# Mutating a minibinder against a Chloroflexota lipoprotein

The starting design is a 90-residue minibinder that lays its first two helices, and the loop between them, against a lipoprotein from Chloroflexota.

Target: MYKGIGSLLLLLALAACQSGGDSPAMAVENYLRTRITGDETRLVALACRAREAEARTEAASFAPMNATIKALSCRADGSDGQYTVVACQGEMVTNYAGETRTWDLGARRFRTLQEDGRWKVCGFAR

Starting design: MDAEAGFAELLVVMFMEYDDDIVKLFAEMLEKFDEIVEESAKKGESLPDVFAKLYRVYEGFRKELDSDDVREKLADFFSLYVKYRLEKFR

Modelled complex:
């Protein structure tokens, strides 16, 4: 009898492909690059469970901005309780309604934590 | 710049510049607004009835704020949401 080898391989492939960020810094870099695509499902998957609604709204808010990112680089920058704080460098350029703006990605820091062995973005820090 | 562009930019400013607790509160409110508008469109509810539902949610969030500056930001968001989103759905 032919067993569902495809189903087993699919499950294994999904598990292997469900890597979040390998580090707090990579989690934030992935989050910021995904945010400007406007893909709500992908951005929510990069957020901690407590911040899924905010991530959905954030993706929707950035979707129309025709944004690009320049020279993004993030690093772990201390802790705040269970959170690892991440600081970034780089710029986001938006082009919307005939206006071009440049935003400093280093103007704020990010909170991260692990959920199910994956680093997730879990809010903002000063 | 029209109301649509003003609201879109205000949302980005919120996520780029506002304190985390304010972002969380405003994003939660906006999600509830969108749910109300979507459901009301499916039911064919009148604009005054939809506005009344939105206003009750807005008032609930407004009452929890301590700062007049933050209350003013909330009022601006509500005004632009009504002007942009509610009119576009009806």
């Amino acid at each position: 009898m032919y067993k569902g080898i495809g189903s087993l391989l699919l499950l294994l492939a999904l598990a292997a492909c469900q890597s979040g960020g390998d580090s707090p810094a990579m989690a934030v870099e992935n989050y910021l690059r995904t945010r400007i695509t406007g893909d709500e499902t992908r951005l929510v998957a990069l957020a901690c469970r407590a911040r899924e609604a905010e991530a959905r709204t954030e993706a929707a808010s950035f979707a129309p901005m025709n944004a690009t990112i320049k020279a993004l680089s993030c690093r772990a920058d201390g802790s705040d309780g269970q959170y690892t704080v991440v600081a970034c460098q780089g710029e986001m350029v938006t082009n919307y309604a005939g206006e071009t703006r440049t935003w400093d990605l280093g103007a704020r820091r990010f909170r991260t934590l692990q959920e199910d062995g994956r680093w997730k973005v879990c809010g903002f820090a000063r | 710049m029209d109301a649509e562009a003003g609201f879109a930019e205000l949302l980005v400013v919120m996520f780029m510049e506002y304190d985390d607790d304010i972002v969380k509160l405003f994003a939660e409110m906006l999600e509830k607004f969108d749910e109300i508008v979507e459901e009301s469109a499916k039911k064919g509810e009148s604009l005054p009835d939809v506005f009344a539902k939105l206003y009750r949610v807005y008032e609930g969030f407004r009452k929890e704020l301590d700062s007049d500056d933050v209350r003013e930001k909330l009022a601006d968001f509500f005004s632009l949401y009504v002007k942009y989103r509610l009119e576009k759905f009806r």

On binder helix 1, V12, F15 and M16 cover a hydrophobic patch formed by target F62, M65, M92, W103 and F124. The binder's backbone hydrogen-bonds to target R108 around the loop, and D20 on helix 2 pairs with target R51 and R111. All structures and outcomes here are computed predictions, not laboratory measurements.

Each candidate mutates the best binder so far, called the template, and is compared with it.

## 1. A5L

Binder A5, early in helix 1, rests against target Y96. The thing to know about A5L is that it leaves the predicted interaction about the same. Leucine reaches target A97 as well as Y96, but the extra contact apparently adds little, and the template keeps alanine.

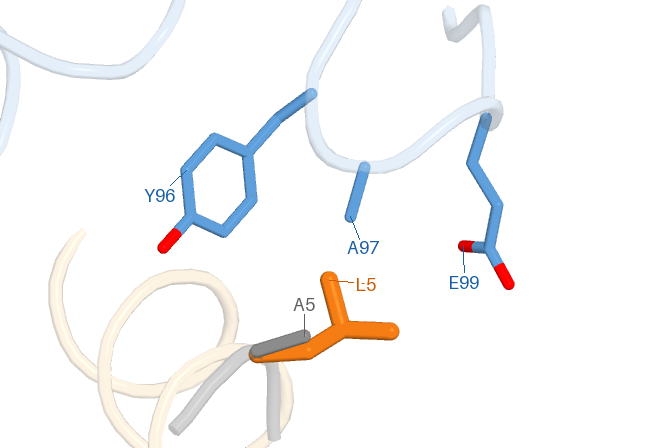
A5L near target Y96, A97 and E99, with the old side chain gray, the new one orange and target residues blue. Dashes in these pictures mark polar contacts in a single prediction; the description keeps to bonds found in a majority of the models.

## 2. F15H+D20W

Binder F15 lies against target T57, E58, S61, F62 and F124, while binder D20 bridges to target R51 and R111. Introduced into this binder, F15H+D20W is a large setback for predicted binding. Histidine hydrogen-bonds to target S61 but leaves both phenylalanines. Tryptophan packs widely but forfeits both salt bridges. Either loss could be responsible.

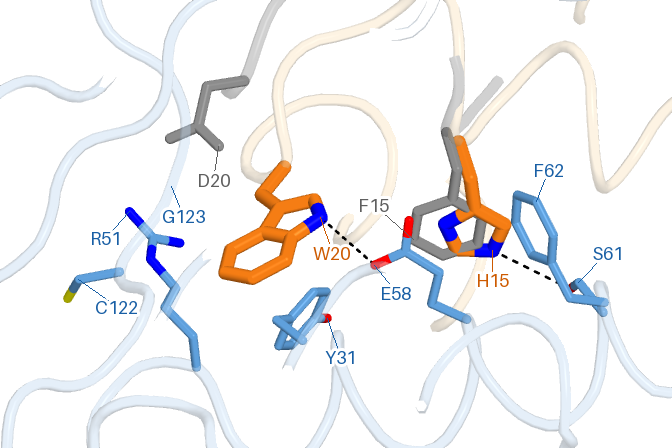
F15H+D20W among target Y31, R51, E58, S61 and F62.

## 3. F15L

Here binder F15, which spans target residues from T57 to F62 and reaches F124, changes alone. According to the prediction, the F15L variant binds far worse than the template. Leucine retains only target E58, suggesting that hydrophobicity is insufficient without the ring's reach and flat shape.

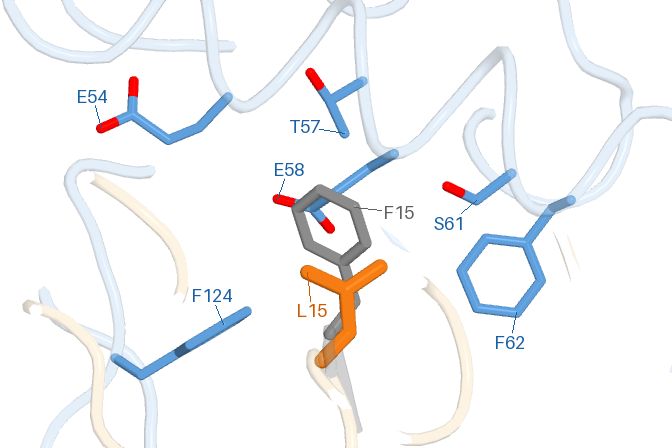
F15L beside target T57, E58, S61, F62 and F124.

## 4. Y18W

Binder Y18, in the loop, hydrogen-bonds through its backbone to target R108. For the Y18W variant, the modelled interface binds about as well as before. The bond persists, probably because it does not involve the side chain. The template is unchanged.

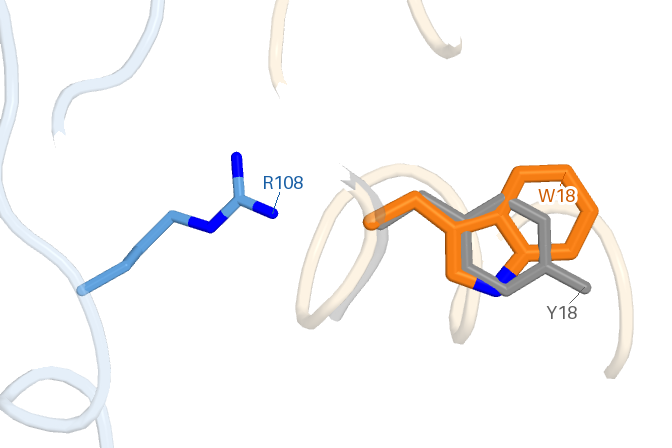
Y18W next to target R108.

## 5. V12A

Binder V12, on helix 1, nestles among target F62, M65 and W103. With V12A, predicted binding suffers. Alanine no longer reaches target M65, and binder F15 also loses contact with target F62. Removing two methyl groups probably leaves the hydrophobic patch underfilled.

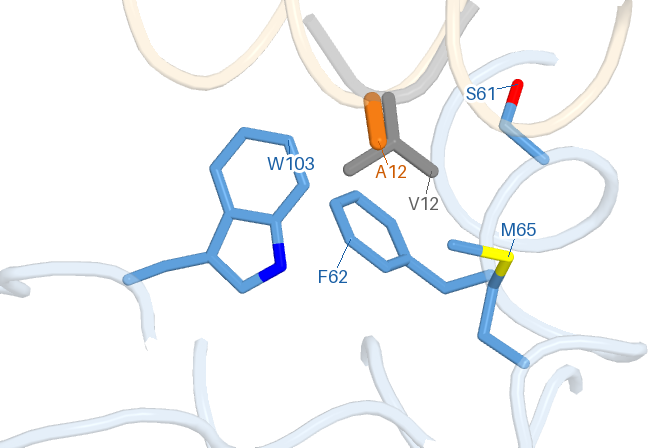
V12A facing target F62, M65 and W103.

## 6. L11F

Binder L11, on helix 1, leans on target S61. If L11F is made, binding is expected to be much poorer. The binder cannot be placed reliably, so there are no new contacts to explain the result. The ring may be too bulky here, but that is conjecture.

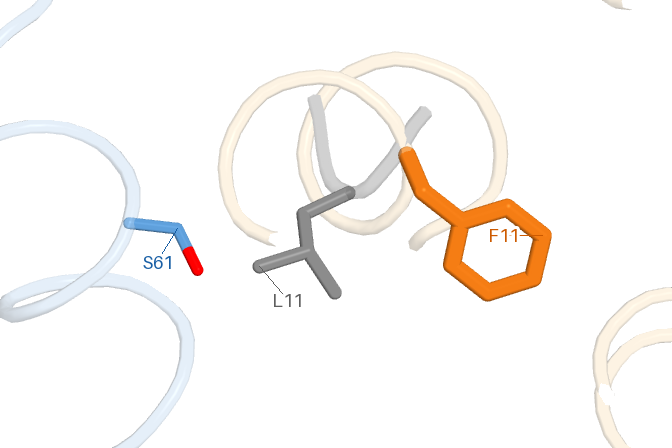
L11F with target S61.

## 7. F15N

The ring of binder F15 touches target F62 and F124 as well as the polar T57, E58 and S61. The thing to know about F15N is that it greatly weakens the predicted interaction. Asparagine packs only against target E58. New backbone hydrogen bonds from binder N15 and E17 to target R108 apparently cannot replace the lost packing.

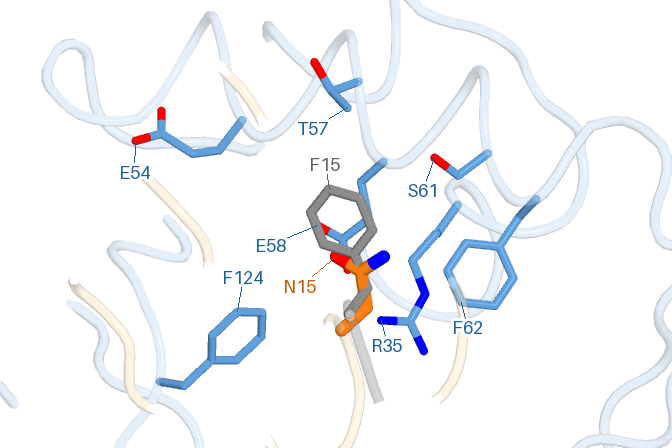
F15N amid target T57, E58, S61, F62 and F124.

## 8. E9R+K24R

Binder E9, on helix 1, pairs with target R101 but sits near the like-charged target E99. Binder K24, on helix 2, lies along target R51 and E54. Introduced together, these mutations improve predicted binding, and E9R+K24R becomes the template.

Binder R9 forms a salt bridge with target E99, packs against Y96 and hydrogen-bonds to the backbone of target Y96 and A97. Binder R24 bridges to target E54, despite the nearby positive charge of target R51. Better charge matching is the likely reason, although neither mutation can be credited alone.

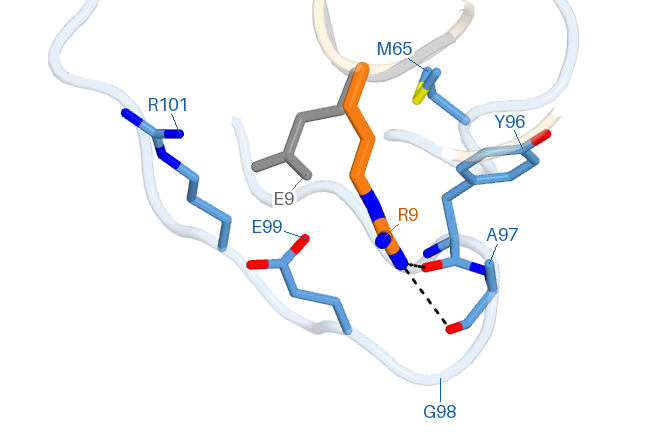
E9R with target Y96, A97, E99 and R101.

## 9. M16F+R24K

Binder M16 contacts target F62, M92 and W103, and its backbone bonds to target R108. Binder R24 pairs with target E54. According to the prediction, M16F+R24K binds worse than the template.

Phenylalanine adds target L105 but loses the backbone bond, and binder E17 loses a salt bridge to target R101. Lysine still pairs with target E54. This hints that the rigid ring disturbs the end of helix 1, though the two effects are not separated.

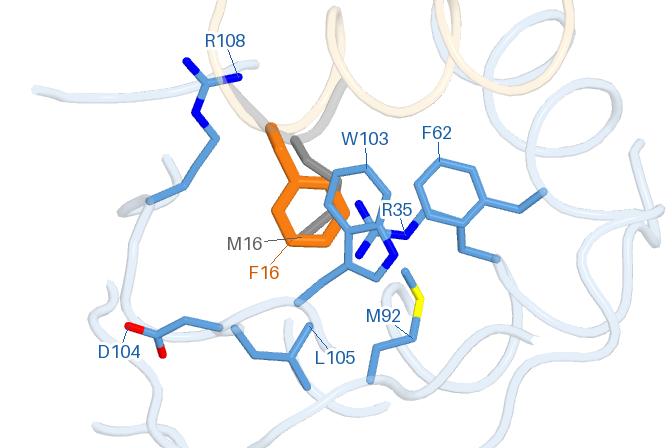
M16F among target F62, M92, W103, L105 and R108.

## 10. D20S

Binder D20 pairs with target R51 and R111 and hydrogen-bonds to the backbone of target F124. For the D20S variant, the modelled interface binds worse. Serine hydrogen-bonds to target R51 and F124, but both salt bridges vanish and packing shifts elsewhere. A neutral polar group seems a poor substitute for a negative charge beside two arginines.

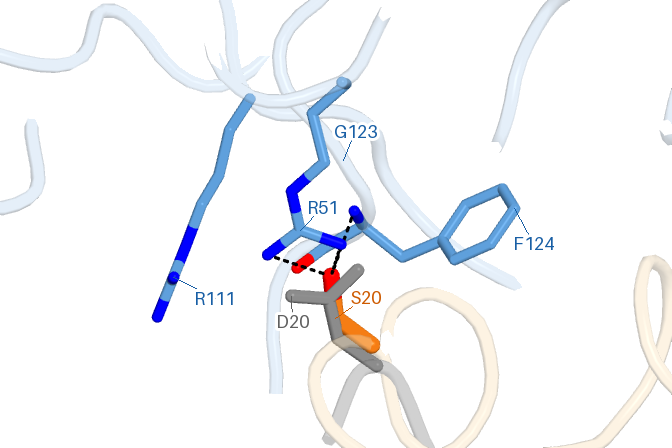
D20S near target R51, R111, G123 and F124.

## 11. A5I+R24W

Binder A5 touches target Y96, and binder R24 bridges to target E54. With A5I+R24W, predicted binding suffers badly. Isoleucine makes no lasting contact, tryptophan meets target E54 without a salt bridge, and binder R9 loses its bond to the backbone of target Y96. The branched side chain, the lost charge or both may be responsible.

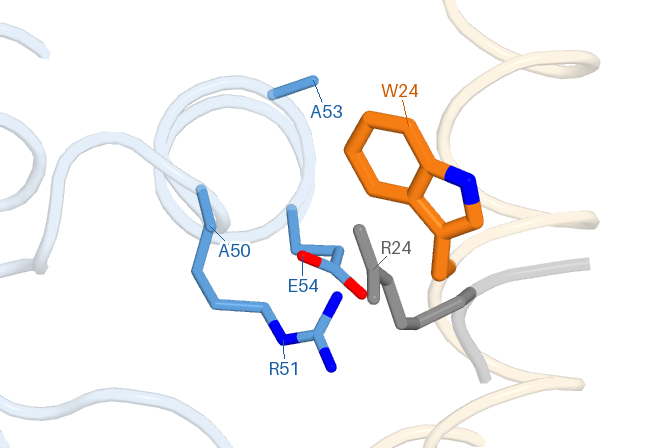
R24W beside target A50, R51, A53 and E54.

## 12. E4M+M16E

Binder E4 only grazes target Y96, whereas binder M16 sits against target F62, M92 and W103. If E4M+M16E is made, binding is expected to be far poorer. No reliable arrangement of the complex emerges. Placing a charge in the hydrophobic patch is a plausible cause, but E4M cannot be excluded.

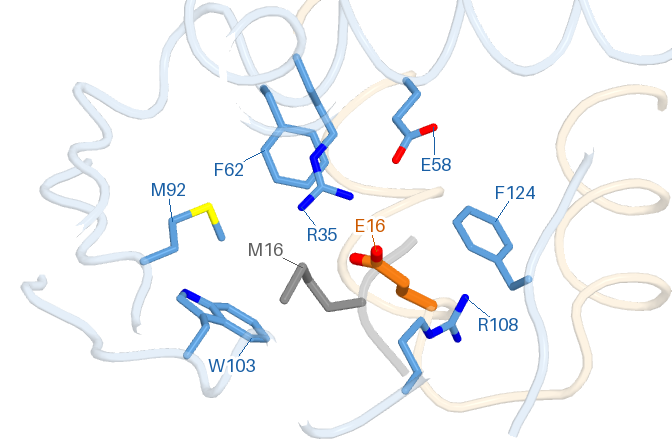
M16E, with the variant laid onto the template's pose, near target F62, M92 and W103.

## 13. E31S

In the template, E31 on binder helix 2 just brushes target A53. The thing to know about E31S is that it leaves the predicted interaction essentially alone. Serine finds no steady partner, consistent with a peripheral position, and the mutation is not carried forward.

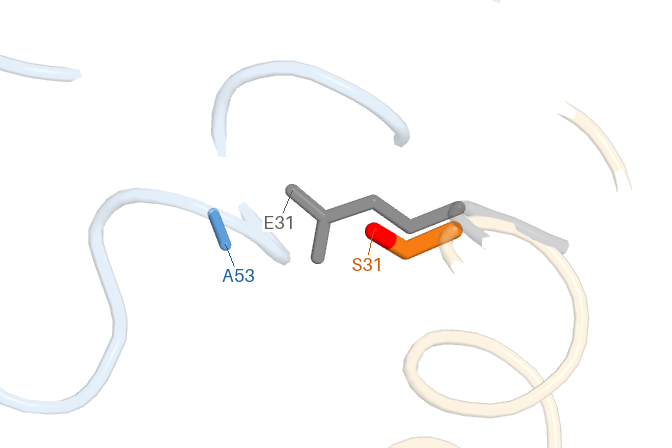
E31S near target A53.

## 14. D19Y+R24H

Binder D19, in the loop, pairs with target R126, and binder R24 with target E54. Introduced into the template, D19Y+R24H is a major setback for predicted binding. Tyrosine only skims target R108 and R126, histidine hydrogen-bonds to target E54, and binder R9 loses some contacts. Giving up both salt bridges probably matters, though each mutation's share is unknown.

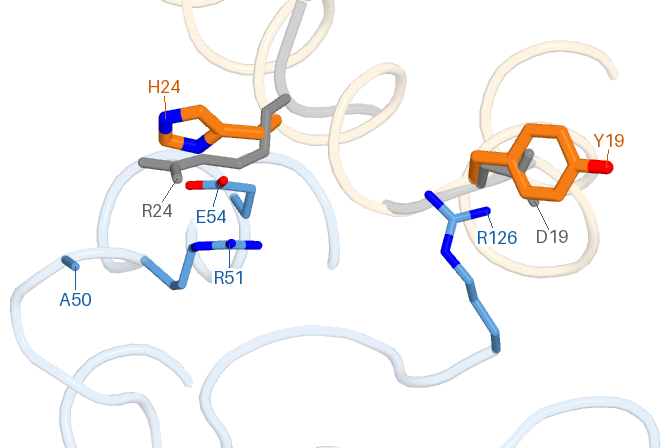
D19Y+R24H with target R51, E54 and R126.

## 15. A27V

Binder A27, on helix 2, makes only glancing contact with target E54 in the template. According to the prediction, the A27V variant binds better, and it becomes the new template. Valine packs against target A53, E54 and T57. Its added methyl groups probably fill a gap between the binder and target helices.

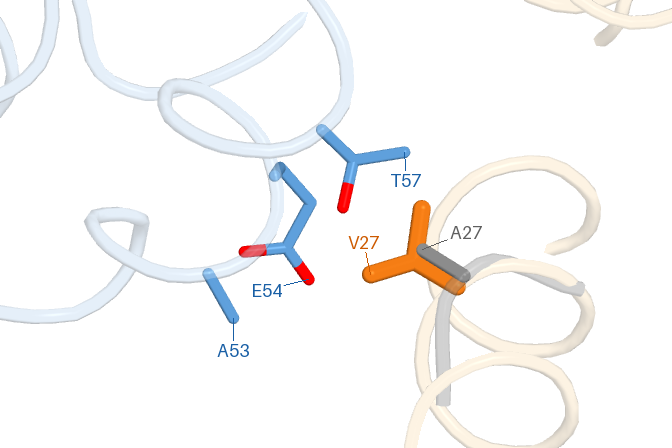
A27V facing target A53, E54 and T57.

## 16. F15R

Binder F15 still rests against target T57, E58, S61, F62 and F124. For the F15R variant, the modelled interface binds far worse. Arginine hydrogen-bonds to target T57 and S61 and retains F62, but loses target F124, while binder L11, M16 and E17 each lose an interaction. Like the other replacements here, it seems unable to reproduce the phenyl ring's fit.

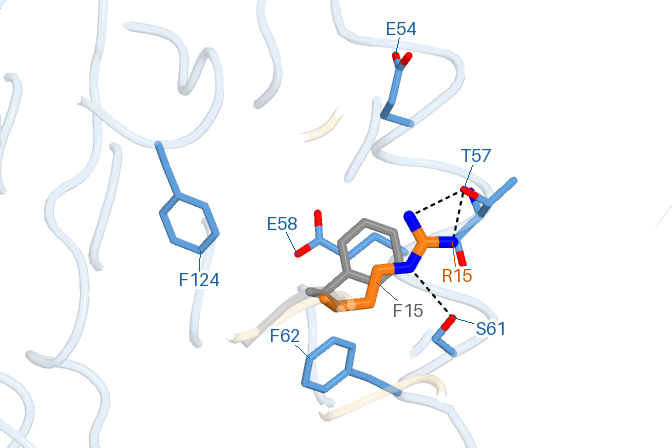
F15R among target T57, E58, S61, F62 and F124.

## 17. V13D

Binder V13, on helix 1, lightly touches target R101 and W103. If V13D is made, binding is expected to be comparable. Aspartate pairs with target R101, but binder E17 loses that same partner and binder F15 loses target F62. The gain and losses may cancel, and the template keeps valine.

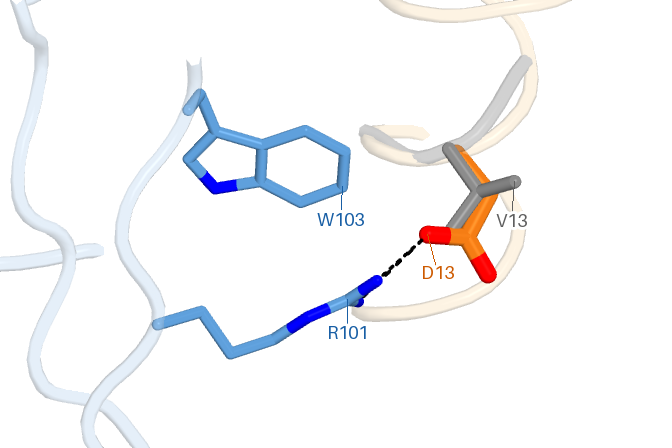
V13D beside target R101 and W103.

## The resulting design

The best design carries E9R+K24R+A27V. It is predicted to bind far better than the starting design, and its interface is modelled with confidence.

Final design: MDAEAGFARLLVVMFMEYDDDIVRLFVEMLEKFDEIVEESAKKGESLPDVFAKLYRVYEGFRKELDSDDVREKLADFFSLYVKYRLEKFR

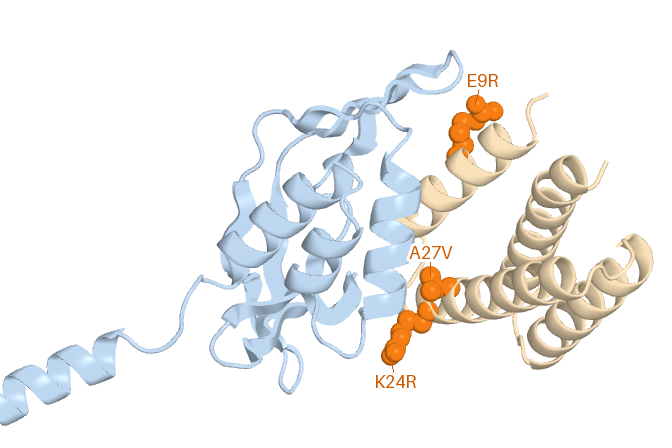
The final complex, with the target pale blue, the binder pale orange and the side chains changed by E9R+K24R+A27V as orange spheres.

Against this target, the predictions favor a closely fitted hydrophobic center on binder helix 1. Phenylalanine at position 15 does far better than leucine, asparagine or arginine, and valine at 12 does better than alanine. Leucine at 11 and methionine at 16 are also worth keeping, although position 16 changes only alongside other mutations. On helix 2, valine at 27 is favored over alanine for packing against the target helix.

Around that center, they favor complementary charges. The clearest case is binder D20 beside target R51 and R111. Paired mutations also support arginine at binder position 9 near target E99, a positive side chain at 24 near target E54, and aspartate at 19 near target R126. Binder positions 5, 13, 18 and 31 each tolerate the one mutation tested alone there, without benefit.

The predictions argue against shrinking the central hydrophobic side chains or making them polar, placing a bulky ring at position 11, and trading the charges on the loop and early helix 2 for neutral side chains, even ones that make new contacts.